# Fitting a nanobody to a strand and helix of an HPF/RaiA protein

The surface covered by this nanobody consisted of an exposed β-strand, the loop leading into it and a neighboring helix. It belonged to the target, an HPF/RaiA family ribosome-associated protein from Pseudoalteromonas. All structures and effects on binding described here were computed, and none was tested in an experiment.

Target sequence: MKLNFRATGKRIAQATKAQLAKLATNKFMRYDAHIRKVRIDVDEQPCQRHGVLTICKVEVLLPGLPSVSVRAKGKNMMQVIKRALCDSELLLARQFNRVA

Starting nanobody: QVQLVESGGGLVQAGGSLRLSCAASGFTFSNYGDGWYRQAPGKQRELVAAILTEDIFLYGDSVKGRFTISRGNAKNTVYLQMNSLSVEDTAVYYCARFNPDDLPSILRGDPEYWGQGTQVTVSS

The predicted pose of the binder on its target:
């Protein structure tokens, strides 16, 4: 599989990007045969009540199947990214671990 | 008593936009996911878009970036916004409601409930 990580509107240190890429690879590695591409986009959304929210979108391209899109929102960037990755992994588990 | 009713289909020029609506009734308290499927003449029914939760969406490759599924919770209504339409989008579009935990059935095109369908015709 191919992994793309992009961040917009917020700078992320290269060491942090490397750690996030390793985390994503570890979570999706068992499904590598089913995944063409994983795209991770991190962006900021203005929130009138509390300033800025982080949005993380994870898109998983599955050849021969519809693409899955998972998003998470929150104030803490690292928690938002981890939640989106975790939710994506759970969906992949539902699809591929229940094959009989 | 459970019913899904589609509306908003019709004839539209290529490059145009159309918004489909689906009214669900008899589902007062529901943990269902919602989606849109389509079937063109001589082709198998395919998933166009689905909402499993407020944060989890499915989109077919041919419509990704052009179509957007959304849900109006107050009226139990599901929408499909279709932009940049082409002749290849001509089909009968069906609203569907399903168990969001059964992803294989959703992707296979086997939802629990279907509407009657609405025709969308895109002219060049």
């Amino acid at each position: 599989m191919k992994l793309n990580f992009r961040a917009t509107g917020k700078r992320i240190a290269q060491a942090t990007k490397a750690q996030l890429a390793k985390l994503a690879t570890n979570k999706f590695m068992r499904y590598d045969a089913h995944i063409r591409k994983v795209r991770i986009d991190v962006d900021e959304q203005p929130c009138q009540r509390h300033g800025v929210l982080t949005i993380c979108k994870v898109e998983v391209l599955l050849p021969g199947l519809p693409s899955v899109s998972v998003r998470a929102k929150g104030k803490n960037m690292m928690q938002v990214i981890k939640r989106a990755l975790c939710d994506s992994e759970l969906l992949l588990a539902r699809q591929f671990n229940r094959v009989a | 008593q459970v019913q899904l009713v589609e509306s908003g289909g019709g004839l539209v020029q290529a490059g145009g936009s159309l918004r489909l609506s689906c009214a669900a009734s008899g589902f007062t308290f529901s943990n269902y996911g919602d989606g849109w499927y389509r079937q063109a003449p001589g082709k198998q029914r395919e998933l166009v878009a689905a909402i499993l939760t407020e944060d989890i969406f499915l989109y077919g490759d041919s419509v990704k970036g052009r179509f957007t599924i959304s849900r109006g919770n107050a009226k139990n209504t599901v929408y499909l916004q279709m932009n940049s339409l082409s002749v290849e989008d001509t089909a009968v579009y069906y609203c569907a409601r399903f168990n969001p935990d059964d992803l294989p059935s959703i992707l296979r095109g086997d939802p629990e409930y279907w509407g009657q369908g609405t025709q969308v015709t895109v002219s060049s």

Numbering is sequential along each chain rather than by an antibody scheme, and residues belong to the nanobody unless marked as the target's.

At the start, CDR2 lay alongside the target strand, with D55, F57 and Y59 forming backbone hydrogen bonds to target R71, S69 and S67, respectively. CDR3 reached the helix and loop. Each mutant was built on, and compared with, the best design so far, called the incumbent.

## The paired strand and the CDR3 contacts

The first mutant combined Y59W and L103F. Y59 had bonded to target S67 through its backbone, while L103 only grazed target L91 and Q95. Predicted binding improved, and this became the incumbent. W59 kept the backbone bond, and F103 packed against target V68, L91 and Q95, although F57 lost contact with target R71 and K64 lost a salt bridge to target E59. The phenyl ring plausibly filled space between strand and helix, but neither change was tested alone.

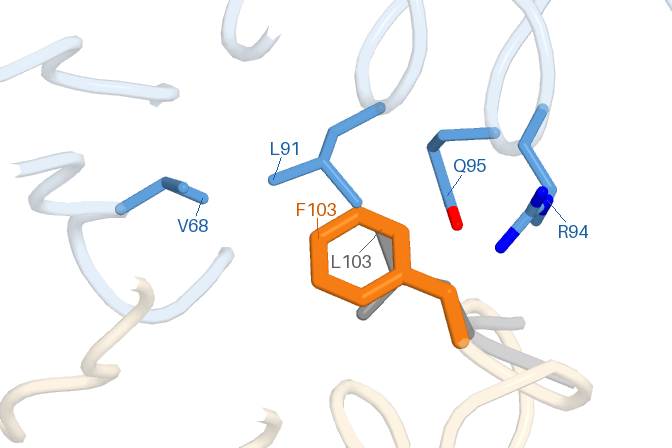
L103F beside target V68, L91, R94 and Q95, with the old side chain in gray, the new one in orange and target residues in blue. Each close-up shows one of several predicted models, with close polar atoms joined by dashes; only those that persist from model to model count as bonds in the text.

Next, F57W was paired with L107E. F57 had shared a backbone bond with target S69, and L107 had rested on target L65, P66 and Q95. The mutant scored far below the incumbent and could not be placed reliably on the target. A charge against the nonpolar loop residues may have been costly, though the pair did not separate the two effects.

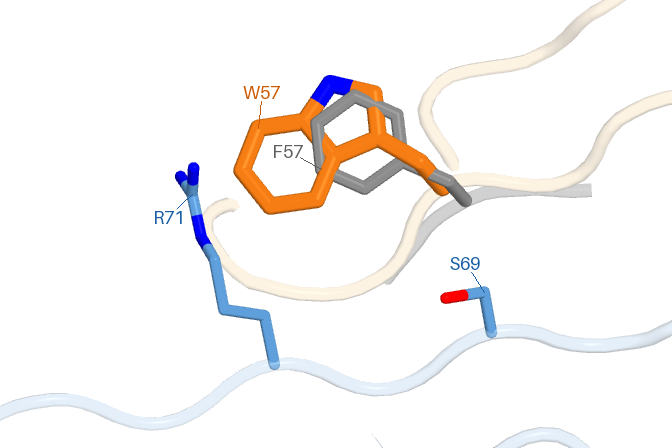
F57W near target S69 and R71, with the mutant laid onto the earlier design's pose.

F57N and P100G replaced the same partner of target S69 and a proline that only brushed target R94. Predicted binding was greatly reduced, and no dependable arrangement emerged. Asparagine suits strands less well than phenylalanine, and glycine loosens loops, so either change could have disturbed the binding shape.

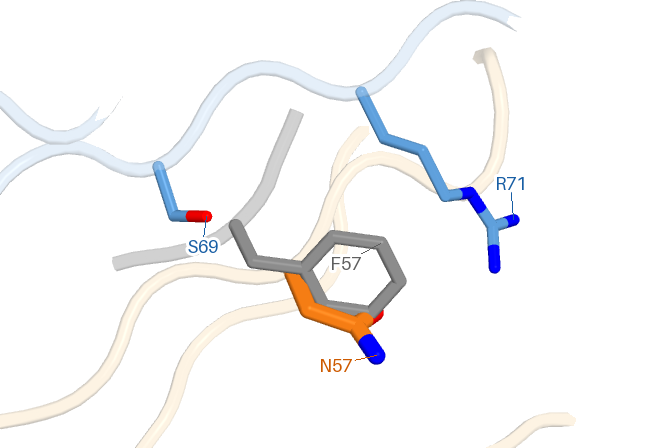
F57N superimposed on the earlier pose, with target S69 and R71.

P104D put an acid in place of a proline that lay against target Q95. This mutant was inferior by the score. D104 formed a salt bridge with target R98, and some contacts appeared elsewhere, but I56, F103 and L107 lost their packing on target V70, V68 and Q95, respectively. The new charge pair apparently did not repay the loss of fit.

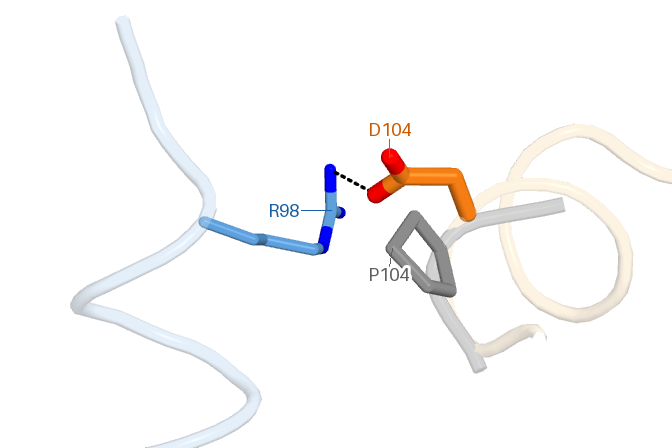
P104D and target R98, with the old binder laid onto the new pose.

F57P altered only the residue whose backbone bonded to target S69. It was predicted to destabilize the complex severely, and the modeled placement was unreliable. Proline has no amide hydrogen and bends the chain, which probably broke the strand pairing.

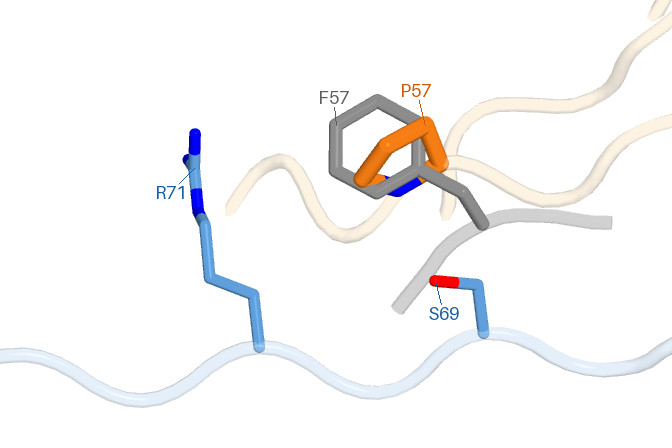
F57P near target S69 and R71, with the mutant set onto the earlier pose.

D55H came with L107S. D55 had engaged target R71 through a backbone bond, packing and a salt bridge, while L107 covered target L65, P66 and Q95. Together they scored far below the incumbent. H55 retained only the backbone bond, and S107 touched target P66 and hydrogen-bonded to target Q95. Loss of the charge pair, of nonpolar surface or of both could account for the drop.

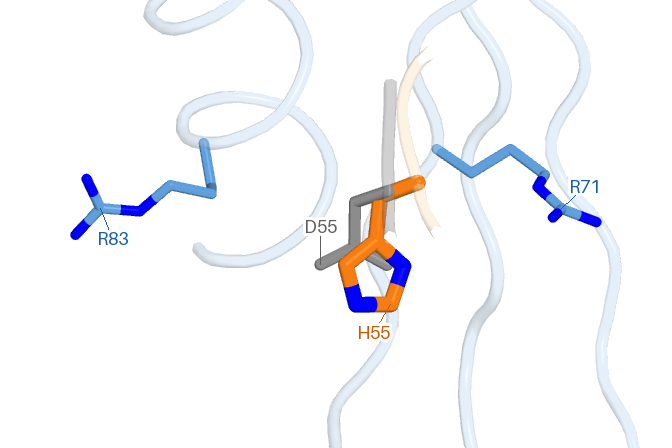
D55H with target R71 and R83.

## The ends of the CDR2 strand

W59T exchanged a large ring for a small branched side chain where the only steady contact was the backbone bond to target S67. The mutant was superior by the score and became the incumbent, carrying T59 and F103. The backbone bond persisted, and K64 regained its salt bridge with target E59. Threonine favors an extended backbone and may have steadied this end of the strand.

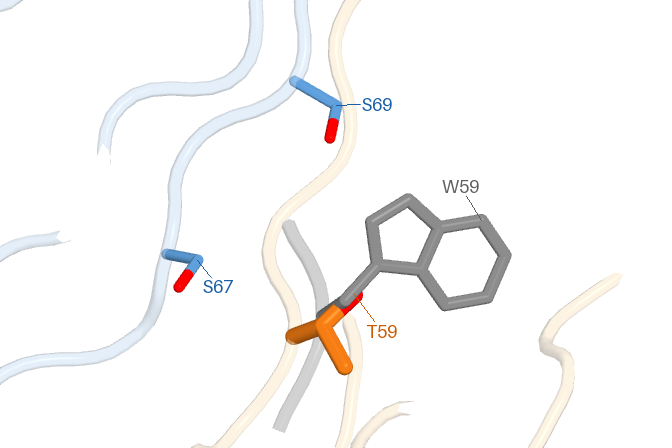
W59T beside target S67 and S69.

T59Y then put the starting tyrosine back opposite target S67. Predicted binding fell sharply. Y59 made the same backbone bond, so the contacts did not explain the difference, but both aromatic residues had now fared worse here than threonine.

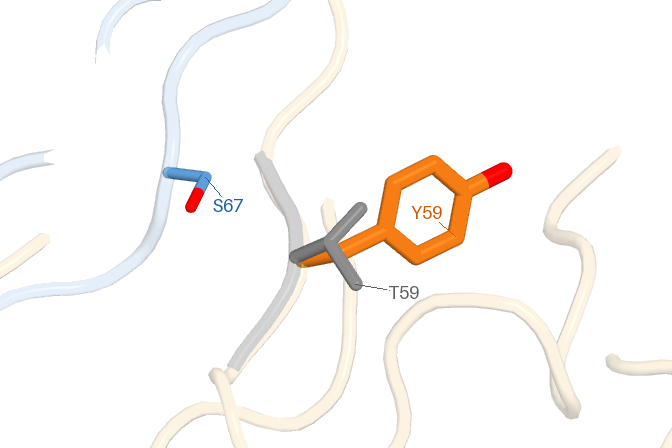
T59Y beside target S67.

Another mutant joined T59Y to P104G, changing the residues that met target S67 and Q95. It was far inferior by the score, with no trustworthy position on the target. Since tyrosine alone had caused a large drop, any added cost of a more flexible CDR3 remained uncertain.

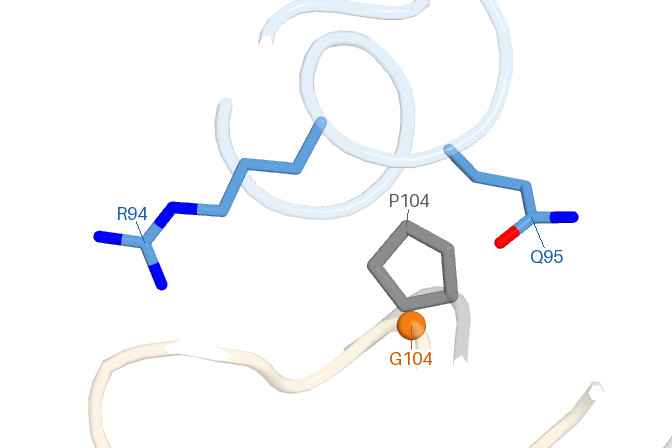
P104G overlaid on the earlier pose, with target R94 and Q95.

At the strand's other end, E54Y replaced a glutamate that had a backbone hydrogen bond with target R71. The change was predicted to destabilize the complex strongly. Y54 made no lasting contact with the target. An acid may suit this positively charged neighborhood better than a neutral ring.

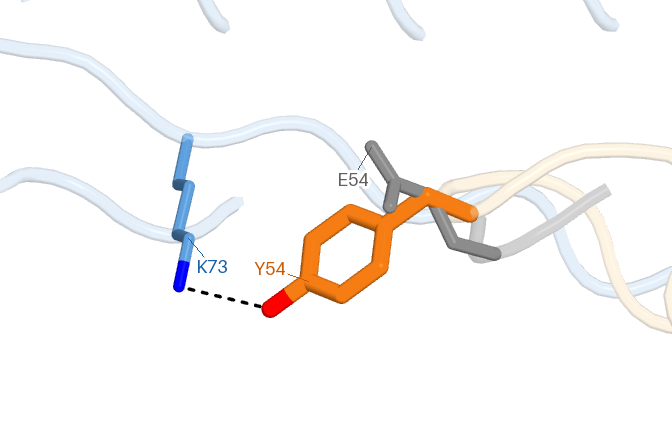
E54Y with target K73.

## Side chains over the helix and sheet

F103V shortened the residue that spanned target V68, L91 and Q95. The mutant scored below the incumbent. V103 reached only target Q95, and P104 lost its own contact with that residue. Valine was presumably too short to bridge strand and helix, suggesting that reach mattered as well as nonpolar character.

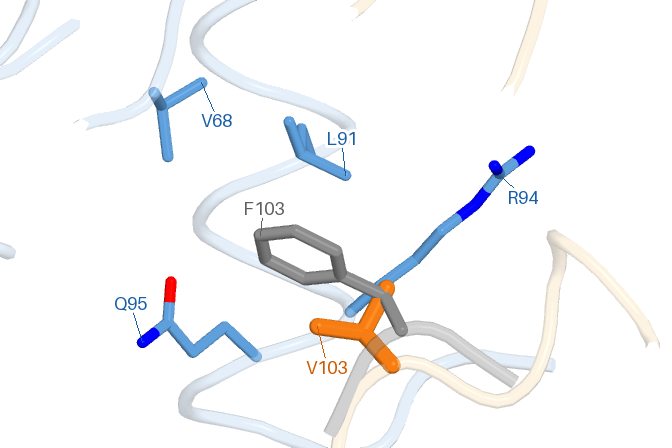
F103V among target V68, L91, R94 and Q95.

F57W was now tried alone. In this incumbent, F57 bonded to the backbone of target S69 and leaned on target R71. Predicted binding improved, and W57 joined T59 and F103 in a new incumbent. Tryptophan kept the backbone bond while packing on target K57, S69 and R71. Its broad ring probably suited the long lysine and arginine side chains, which often lie against aromatic faces. This cast suspicion on L107E in the earlier pair, although position 59 had also differed then.

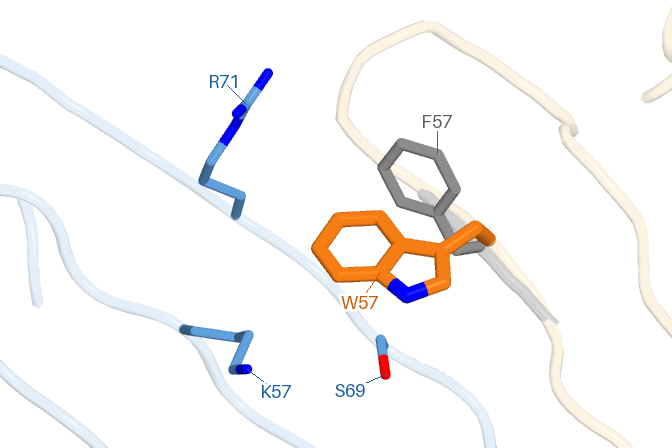
F57W with target K57, S69 and R71.

T59G removed the side chain from the residue paired with target S67. The result scored far below the incumbent. G59 kept the backbone bond and even added hydrogen bonding to target S67, so lost contacts were not the explanation. Glycine's flexibility may have made the strand costlier to order, consistent with threonine acting through backbone shape.

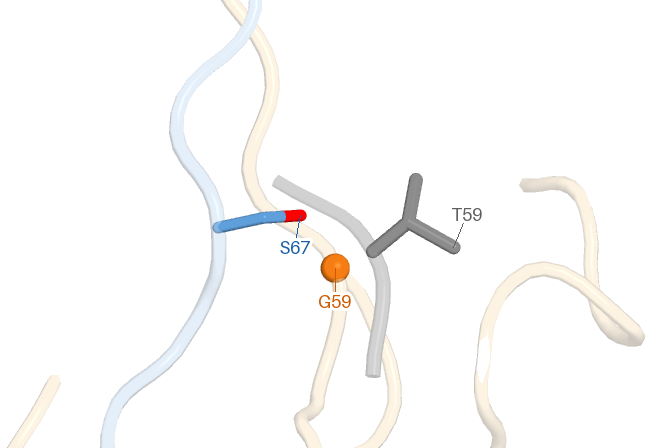
T59G next to target S67.

F103Y added a hydroxyl to the ring lying against target V68, L91 and Q95. Predicted binding was essentially unchanged, and the incumbent kept F103. Y103 packed on target L91, R94 and Q95 and hydrogen-bonded to the last of these, but left target V68. Elsewhere, K64 and D101 gained contacts while P104 came away from target Q95. Gains and losses seemed to cancel.

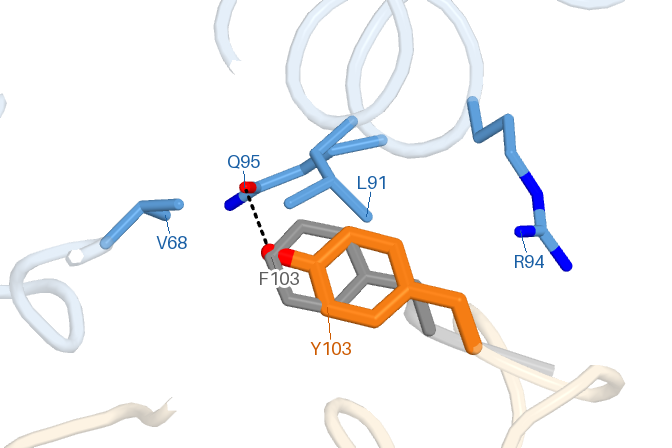
F103Y among target V68, L91, R94 and Q95.

E54Y was revisited with W57 present, again replacing a glutamate with a backbone bond to target R71. It was inferior by the score. This time Y54 preserved the bond and also packed on that arginine, so the contacts alone did not account for the decline. Both E54Y mutants lacked the negative charge, which remained a plausible common cause.

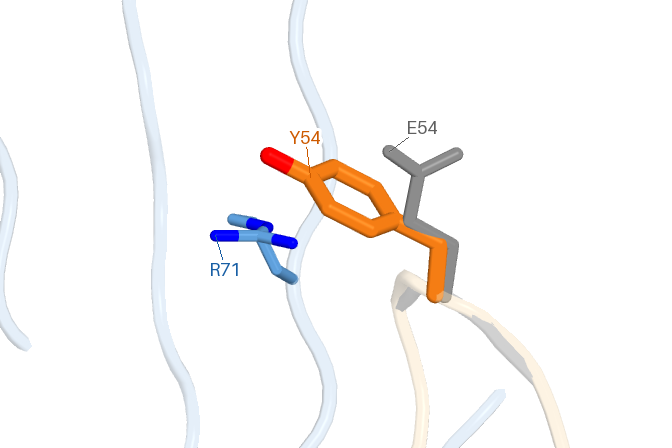
E54Y beside target R71.

D55E and W57Y were made together. D55 had formed the salt bridge to target R71, and W57 had covered target K57, S69 and R71. The pair was predicted to destabilize the complex. E55 reproduced the aspartate's contacts, whereas Y57 kept only its backbone bond to target S69. Lost ring packing was the visible difference, though a cost from the longer acid could not be excluded.

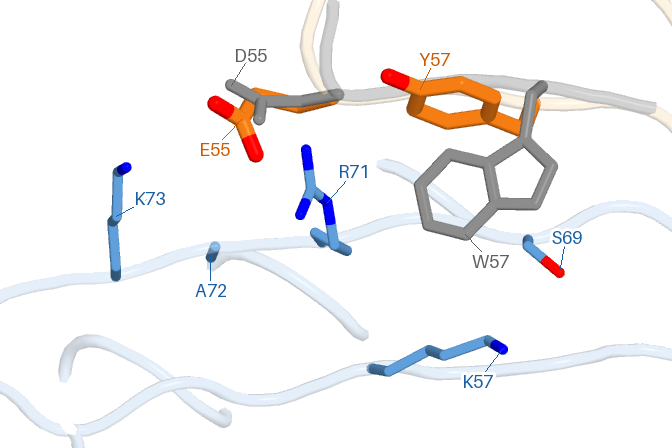
W57Y and D55E with target K57, S69, R71, A72 and K73.

N99D accompanied F103Y. N99 had no persistent target contact, while F103 sat against target V68, L91 and Q95. Predicted binding was reduced. D99 also stayed clear of the target, and Y103 met only target R94 and Q95. Despite new contacts elsewhere, W57 lost its packing on target K57, as did P104 on target Q95. Because F103Y alone had been neutral, N99D probably contributed, perhaps by reshaping CDR3.

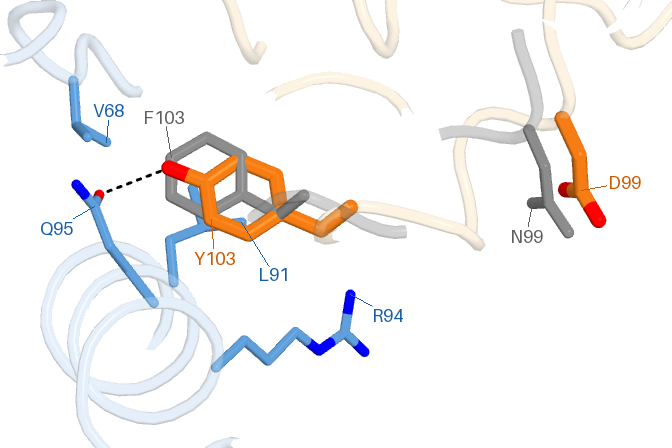
F103Y and N99D with target V68, L91, R94 and Q95.

W57S with F103I replaced the ring over target K57, S69 and R71 and the ring against target V68, L91 and Q95. This mutant scored far below the incumbent. S57 retained just the backbone bond, I103 no longer reached target V68, and P104 lost contact with target Q95. Thinner packing at both sites was a likely cause, with the share of each unknown.

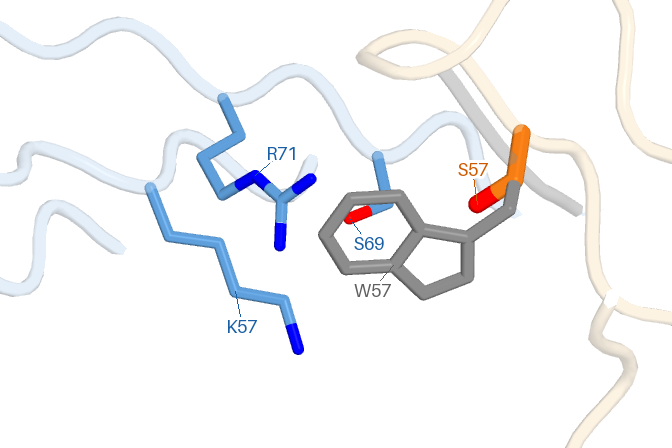
W57S beside target K57, S69 and R71.

## The interface as a whole

The best design of the series differed from the start by F57W, Y59T and L103F. It scored far above the starting nanobody, and its interface was modeled with confidence.

Final nanobody: QVQLVESGGGLVQAGGSLRLSCAASGFTFSNYGDGWYRQAPGKQRELVAAILTEDIWLTGDSVKGRFTISRGNAKNTVYLQMNSLSVEDTAVYYCARFNPDDFPSILRGDPEYWGQGTQVTVSS

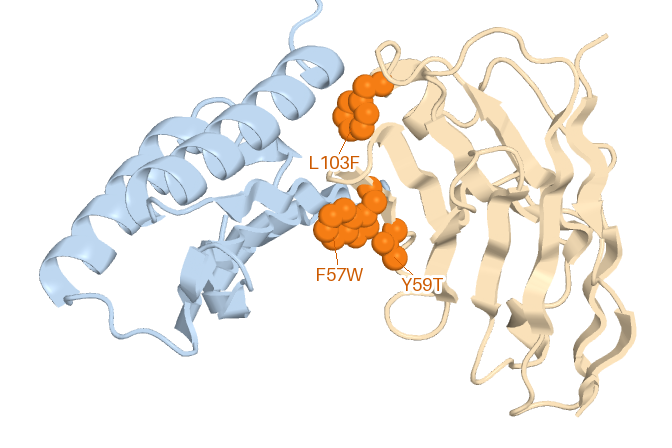
The final complex, with the target in pale blue, the binder in pale orange and the side chains that differ from the start as orange spheres.

The predictions favored a CDR2 strand whose backbone paired with target S67, S69 and R71, with nonpolar I56 and L58 packed alongside. They preferred acids at 54 and 55 near target R71, tryptophan at 57 across target K57, S69 and R71, and compact, strand-forming threonine at 59. In CDR3, they favored phenylalanine or tyrosine at 103 against the helix, proline at 104, and retention of leucine at 107 over target L65 and P66, although that position was changed only in pairs. From the framework, L47 covered target P66 and K64 paired with target E59.

The predictions argued against proline at 57, glycine or a large ring at 59, tyrosine at 54 and a short side chain at 103. Combinations that shrank 57 or made 107 polar also fared poorly. An extra hydrogen bond or salt bridge brought no predicted gain when existing packing was given up for it.